# Side-chain edits in a minibinder against ribosomal protein uL24

Target, large ribosomal subunit protein uL24 from Carboxydothermus hydrogenoformans: MPKLKVKKGDMVLVIAGKDKDKKGKIVQVLPKENRVVVEGVNIVKRHTRPNPKLPQGGIVEKEAPIHVSNVMVICPSCGKPTRVGKKFLADGKKIRVCKKCGESLDR

Starting minibinder, 65 residues: DKYENISRKTARRIARRIFREFGYKPNKEEFMDVVAVVRYYGMKYSEAEARMYAYEYVKQFIKNQ

Predicted starting complex, target first:
Amino acid sequence: MPKLKVKKGDMVLVIAGKDKDKKGKIVQVLPKENRVVVEGVNIVKRHTRPNPKLPQGGIVEKEAPIHVSNVMVICPSCGKPTRVGKKFLADGKKIRVCKKCGESLDR
Amino acid sequence: DKYENISRKTARRIARRIFREFGYKPNKEEFMDVVAVVRYYGMKYSEAEARMYAYEYVKQFIKNQ
């Protein structure tokens, strides 16, 4: 079962590729493709012809997926890019934790 | 459930066709990037629009090689 360590809503830092050093929020996770869509990252430009929604036409910019290995989660508690750790609660549930400060990433 | 998602099989077919139209032989990661583009945009738009976005993605990718 493909399951990514990152989730929709995580702030991430792009660590590789053409968008290296950009930061943004994950707006979509594609587990089967091991990819995520990050706001403001990997922009595809499409020239559109005039239509009722855009009478003069124009350029539409949309984010495209990037491989999950190209991002690191930015911990909301300490503000640092971190690898995602896990911790088991008393009831056996797993939560994601920041490996640098130990705080939960699941808030 | 009546999702109009593009299947993985269809997305792969679309990706292969686009790369063939550009005369470019992708490696595995390049191919799967385009498959992901097709599937992601197919969740939000029509299949025709998803193909157009994937086409533009590959066009820009090849230009930047």

The binder lay across the target's strands and loops, mainly through its second and third helices. Helix 2 covered target Leu30, Val37 and Pro65 and met the charges of Glu33 and Arg35. Helix 3 rested on target Val44, Ala64 and Arg46, and both helices reached target Lys62.

Every structure and binding outcome here was computed, and none was measured. Each step edited the best design so far, called the current lead.

## Step 1: Tyr45Arg

Binder Tyr45, on helix 2, formed a hydrogen bond with target Lys62. With arginine in its place, predicted affinity fell, and the starting design remained the lead. The variant could not be placed reliably on the target, so repulsion between the arginine and Lys62 was only a plausible explanation.

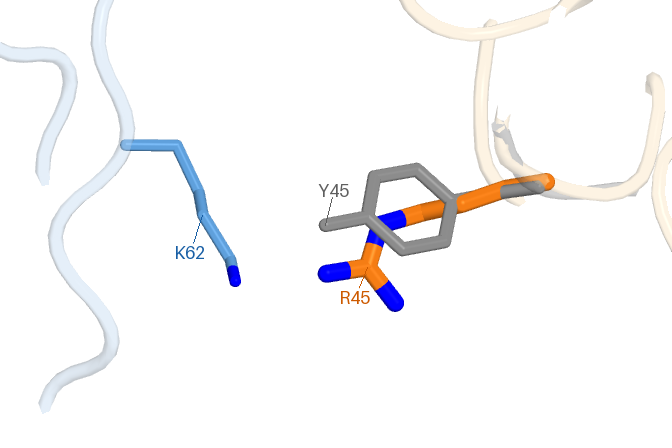
Tyr45Arg overlaid on the earlier pose near target Lys62, with the old side chain gray, the new one orange and the target blue. These views use one predicted model apiece and draw its polar contacts as dashes; the text counts only contacts that most of the models share.

## Step 2: Tyr41Phe

This edit removed the hydroxyl from Tyr41 of helix 2, which lay against target Lys62 and hydrogen-bonded to the backbone of Lys62 and Glu63. Predicted affinity rose sharply, and the variant became the current lead.

Phe41 nestled among target Val44, Lys62 and Ala64, while binder Glu49 gained a salt bridge to target Arg46. Burying a hydroxyl means stripping away its water, and in this largely nonpolar spot the hydrogen bonds probably did not repay that cost.

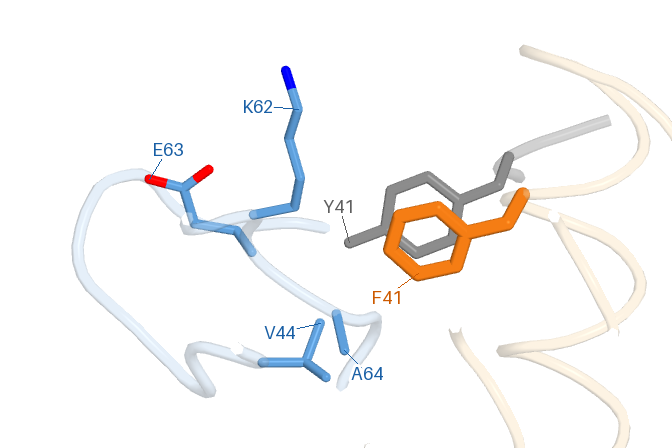
Tyr41Phe with target Val44, Lys62, Glu63 and Ala64.

## Step 3: Gln60Tyr

Gln60, on helix 3, touched target Val44 and hydrogen-bonded to the backbone of Lys45. The tyrosine variant scored below the current lead. Its ring only grazed target Lys18, and although binder Tyr53 picked up Val44, that apparently did not make up for the glutamine's contacts.

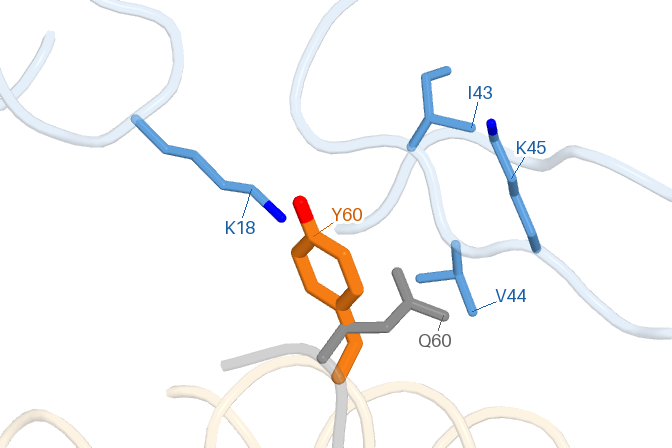
Gln60Tyr with target Lys18, Ile43, Val44 and Lys45.

## Step 4: Tyr57Gln

In the current lead, Tyr57 of helix 3 covered target Val44 and Ala64 and hydrogen-bonded to Asn42. Glutamine here decreased predicted affinity. It kept the Asn42 and Val44 contacts but not Ala64, and binder Gln60 lost its bond to the target backbone. Despite contacts gained elsewhere, a slim polar side chain seemed a poorer cover for this patch than a ring.

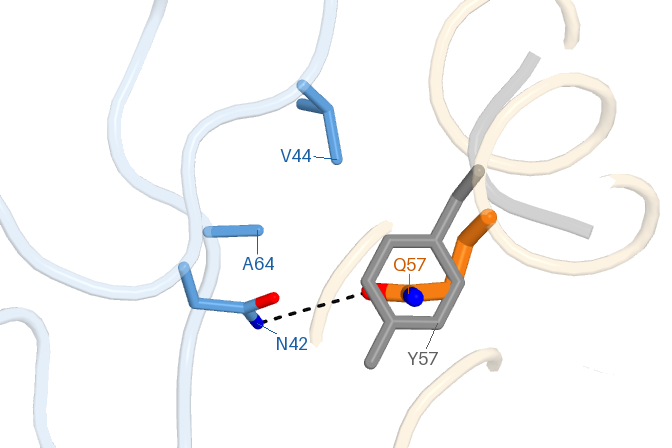
Tyr57Gln beside target Asn42, Val44 and Ala64.

## Step 5: Ala36Leu

Leucine replaced Ala36 of helix 2, whose methyl group sat against target Glu33 and Pro65. The variant was predicted to bind far worse.

Leu36 kept both neighbors and added target Arg35, but binder Arg39 lost its salt bridge to target Glu33, and binder Tyr40 lost touch with target Gln28. The extra bulk probably wedged this part of the helix out of position.

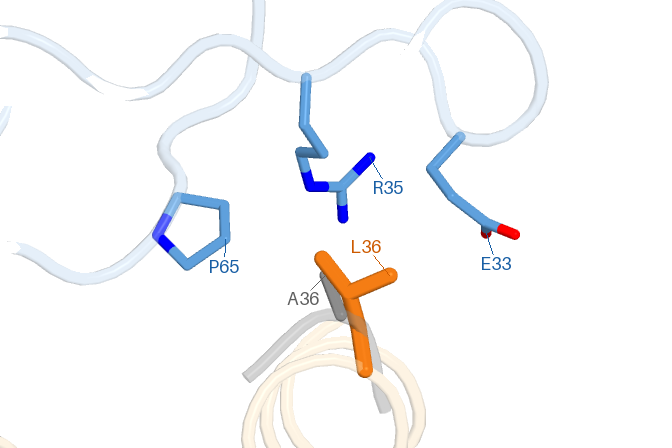
Ala36Leu with target Glu33, Arg35 and Pro65.

## Step 6: Asp33Gly/Gln60His

Two binder residues changed together: Asp33 on helix 2, which formed a salt bridge with target Arg35, and Gln60, which held target Val44 and the Lys45 backbone. Predicted affinity fell steeply.

No dependable pose emerged. Glycine could not have kept the salt bridge and may have loosened the helix, while histidine may have fitted the backbone site poorly, but their shares could not be separated.

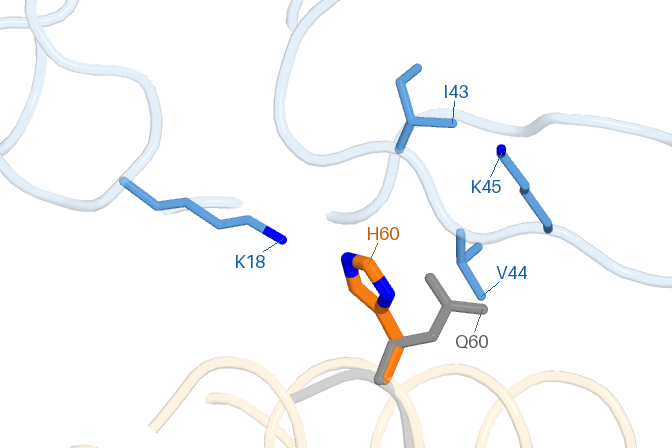
Gln60His overlaid on the earlier pose, with target Lys18, Ile43, Val44 and Lys45.

## Step 7: Glu21Gln/Tyr45Glu

Binder Glu21, on helix 1, had no lasting contact with the target, and Tyr45 by now only brushed target Lys62. The double edit scored above the current lead and was carried forward.

Gln21 stayed clear of the target, Glu45 likewise only brushed Lys62, and binder Tyr53 gained contact with target Val44. A negative charge near Lys62 may have helped, which would fit the decrease with arginine at position 45, but neither edit was tested alone.

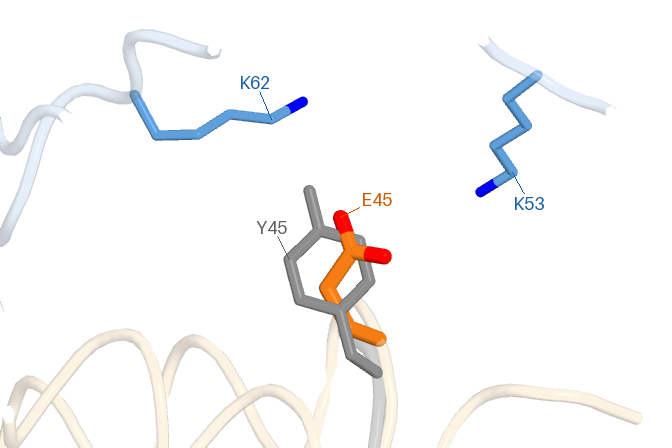
Tyr45Glu with target Lys53 and Lys62.

## Step 8: Glu29Ser

Glu29 of helix 2 made glancing contact with target Arg35 and His67. Shortening it to serine left predicted affinity about level, and the edit was not kept. Ser29 still skimmed Arg35, and the position seemed too peripheral to contribute much.

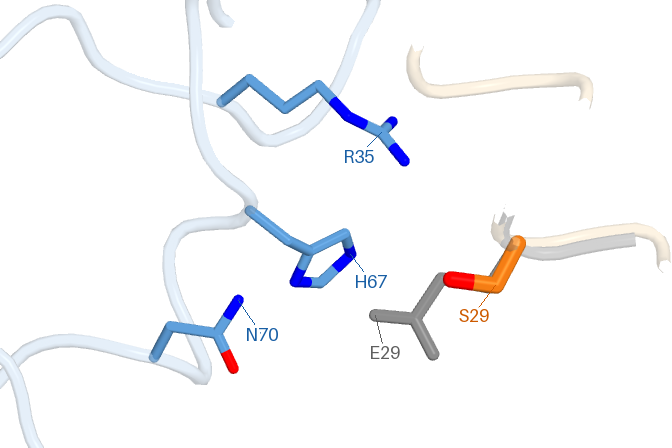
Glu29Ser with target Arg35, His67 and Asn70.

## Step 9: Val35Ala/Glu56Arg

Val35 on helix 2 just reached target Glu33, while Glu56 on helix 3 lay against target Arg46. With alanine and arginine in those places, the design was predicted to bind worse.

Ala35 had no regular partner, and Arg56 left Arg46 to graze target Val44 and Lys45. Binder Tyr57 and Gln60 gained hydrogen bonds to the target, evidently without compensating. Placing a positive charge beside a basic stretch was a likely cost, though the valine's removal may also have mattered.

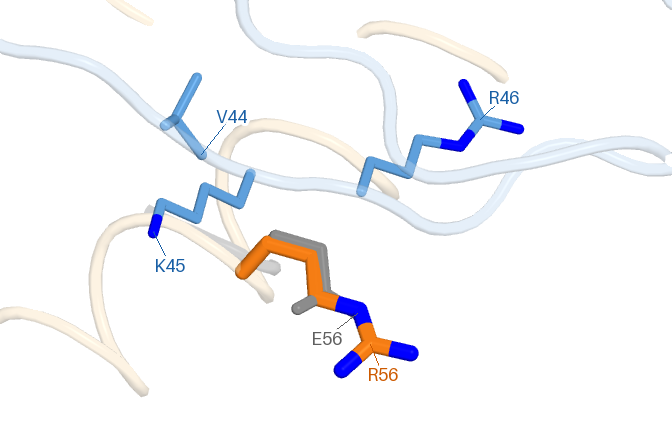
Glu56Arg near target Val44, Lys45 and Arg46.

## Step 10: Tyr57Gln

Glutamine was tried again at position 57, now in the lead carrying Gln21 and Glu45, where the tyrosine rested on target Val44 and Ala64. Predicted affinity decreased.

Gln57 touched Val44 and hydrogen-bonded to target Asn42, but missed Ala64. Binder Met52 came off target Arg46, and binder Gln60 moved its backbone bond from target Lys45 to Ile43. The same outcome in two backgrounds strengthened the case for the ring.

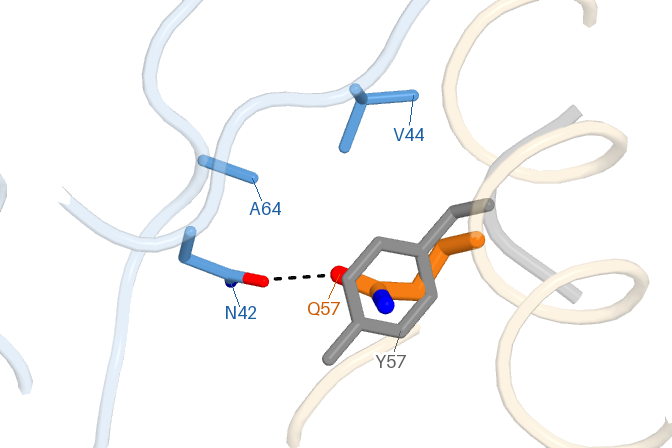
Tyr57Gln with target Asn42, Val44 and Ala64.

## Step 11: Asp33Gln/Gln60Asp

This pair swapped the binder's aspartate facing target Arg35 with its glutamine facing target Val44 and the Lys45 backbone. The variant scored below the current lead.

Gln33 hydrogen-bonded to Arg35 and the backbone of target Pro65, and binder Tyr3 reached target Leu30 and Lys32. Asp60 formed a salt bridge with target Lys18 but gave up the glutamine's contacts. That loss resembled the one with Tyr60, although this step alone could not assign the cause.

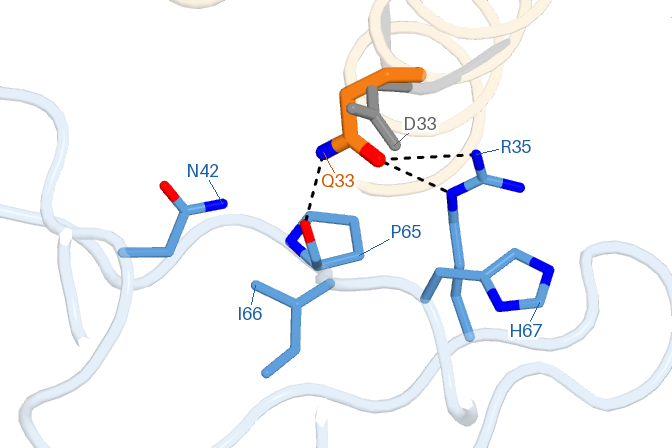
Asp33Gln with target Arg35, Asn42, Pro65, Ile66 and His67.

## Step 12: Phe41Tyr

The hydroxyl was put back on binder Phe41, which sat against target Lys62 and Ala64. Predicted affinity fell by a wide margin. Tyr41 kept Lys62 and bonded to the backbone of target Glu63, but lost Ala64. This mirrored step 2 and again suggested that the site preferred a plain nonpolar ring to an extra hydrogen bond.

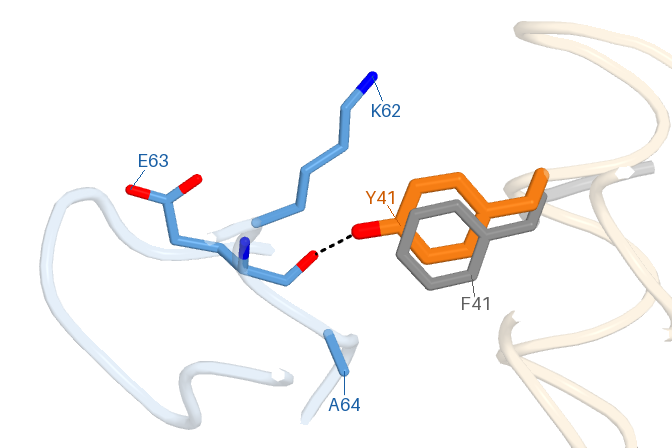
Phe41Tyr beside target Lys62, Glu63 and Ala64.

## Step 13: Tyr53Trp

Tyr53, on helix 3, lay among target Val44, Arg46 and Lys62. Tryptophan increased predicted affinity, and this design took over as the current lead.

Trp53 kept those partners and extended to target Val60. Binder Gln60 also settled against target Lys45, while binder Phe41 lost target Ala64. The broader ring probably buried more of the surface formed by the valines and the aliphatic stems of the basic residues.

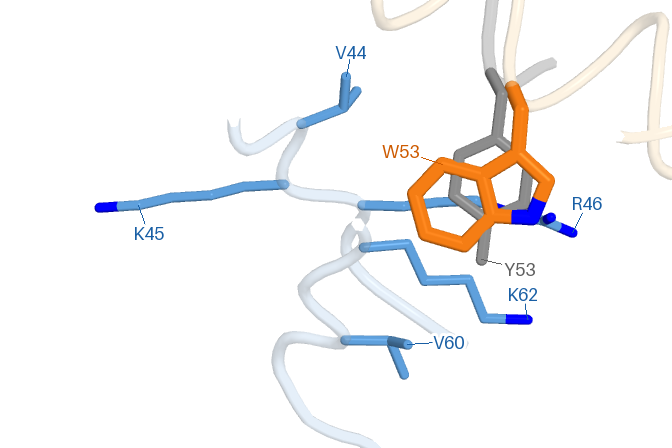
Tyr53Trp with target Val44, Lys45, Arg46, Val60 and Lys62.

## Step 14: Met32Tyr

Met32 of helix 2 had only a faint contact with target Arg35. The tyrosine variant scored about the same as the current lead, so methionine stayed. The ring engaged Arg35 no more closely, suggesting that there was little surface within reach for it to cover.

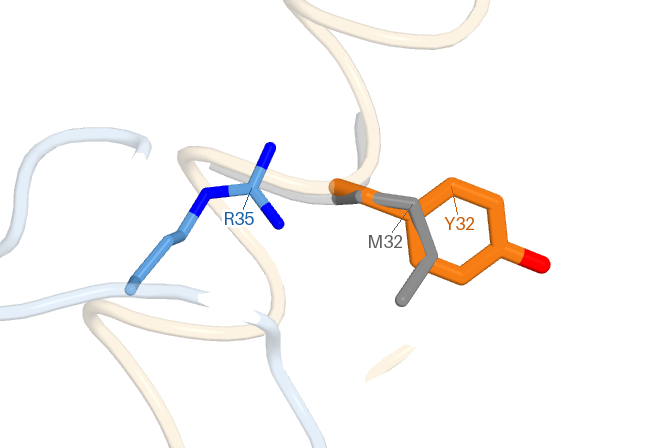
Met32Tyr near target Arg35.

## Step 15: Trp53Val

Valine replaced binder Trp53, which spanned target Val44, Arg46, Val60 and Lys62. The result was predicted to bind worse. Val53 reached only Val44 and Lys62, and a new salt bridge from binder Glu49 to Lys62 did not close the gap. Together with the tyrosine result, this pointed to side-chain area as the useful property here.

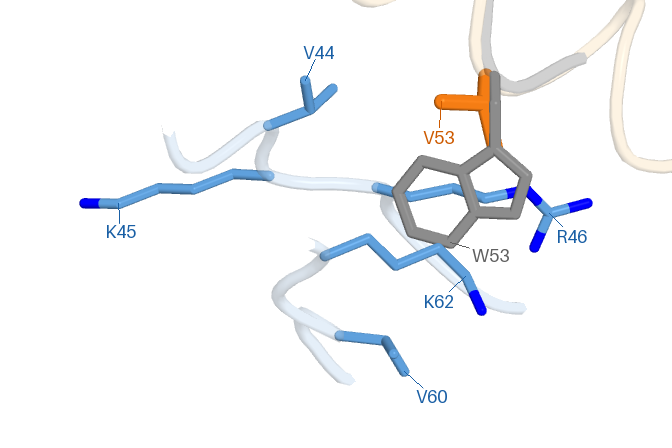
Trp53Val with target Val44, Lys45, Arg46, Val60 and Lys62.

## Step 16: Arg8Lys

Arg8 of helix 1 had paired with target Glu33 in the starting design, but in the current lead it merely grazed target Lys32. Predicted affinity was essentially unchanged with lysine, and the edit was left behind. Lys8 made no persistent contact, so there had probably been little to lose.

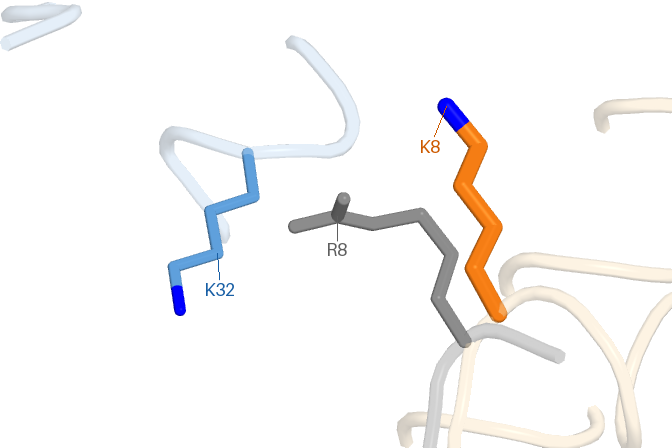
Arg8Lys near target Lys32.

## Step 17: Asp33Gln

Binder Asp33, the salt-bridge partner of target Arg35, was changed to glutamine on its own. Predicted affinity held roughly steady, and the lead kept its aspartate.

Gln33 hydrogen-bonded to Arg35 and the backbone of target Pro65, apparently a fair exchange for the charge pair. This made Gln60Asp the likelier cause of the decrease in step 11, although the lead had since acquired Trp53.

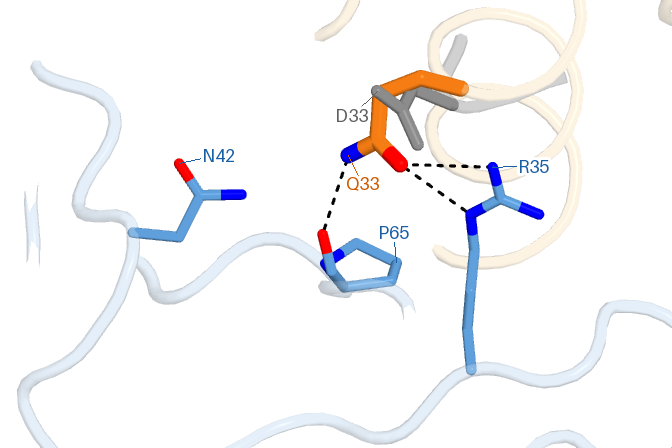
Asp33Gln with target Arg35, Asn42 and Pro65.

## The overall lead: Glu21Gln/Tyr41Phe/Tyr45Glu/Tyr53Trp

The best design was the one from step 13: DKYENISRKTARRIARRIFRQFGYKPNKEEFMDVVAVVRYFGMKESEAEARMWAYEYVKQFIKNQ

It was predicted to bind far better than the start, with a confidently modelled interface. In this complex, binder Glu45 formed a salt bridge with target Lys62, alongside the binder-to-target pairs Asp33–Arg35, Arg39–Glu33 and Glu49–Arg46. Binder Arg39 also sat close to the like charge of target Lys32.

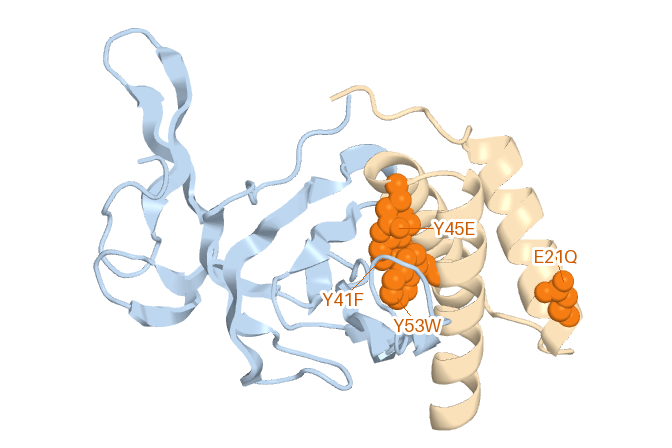
The final complex, with the target pale blue, the binder pale orange and the side chains that differ from the start as orange spheres.

## What this target wanted from a binder

The predictions favored aromatic side chains over the target surface around Val44, Val60, Lys62 and Ala64. That meant phenylalanine at binder position 41, where omitting the hydroxyl made a large difference, a broad tryptophan at 53 and tyrosine at 57. Binder Tyr40 covered the neighboring patch of target Leu30, Val37 and Pro65, but was never varied.

Around those rings, the models preferred a small alanine at binder position 36 and a glutamine at 60 that could reach the backbone of target Lys45. At 33, either aspartate or glutamine served as a polar partner for target Arg35. Glutamates at 45, 49 and 56 suited target Lys62 and Arg46, though that evidence was less direct, since no single edit introduced or removed any of them. Peripheral positions 8, 29 and 32 tolerated the substitutions tried.

The predictions argued against a hydroxyl at binder position 41, bulk at 36, losing the rings at 53 or 57, replacing Gln60, and positive charge at 45 and probably 56. Where an edit offered a new hydrogen bond or salt bridge at the expense of nonpolar packing, they generally favored keeping the packing.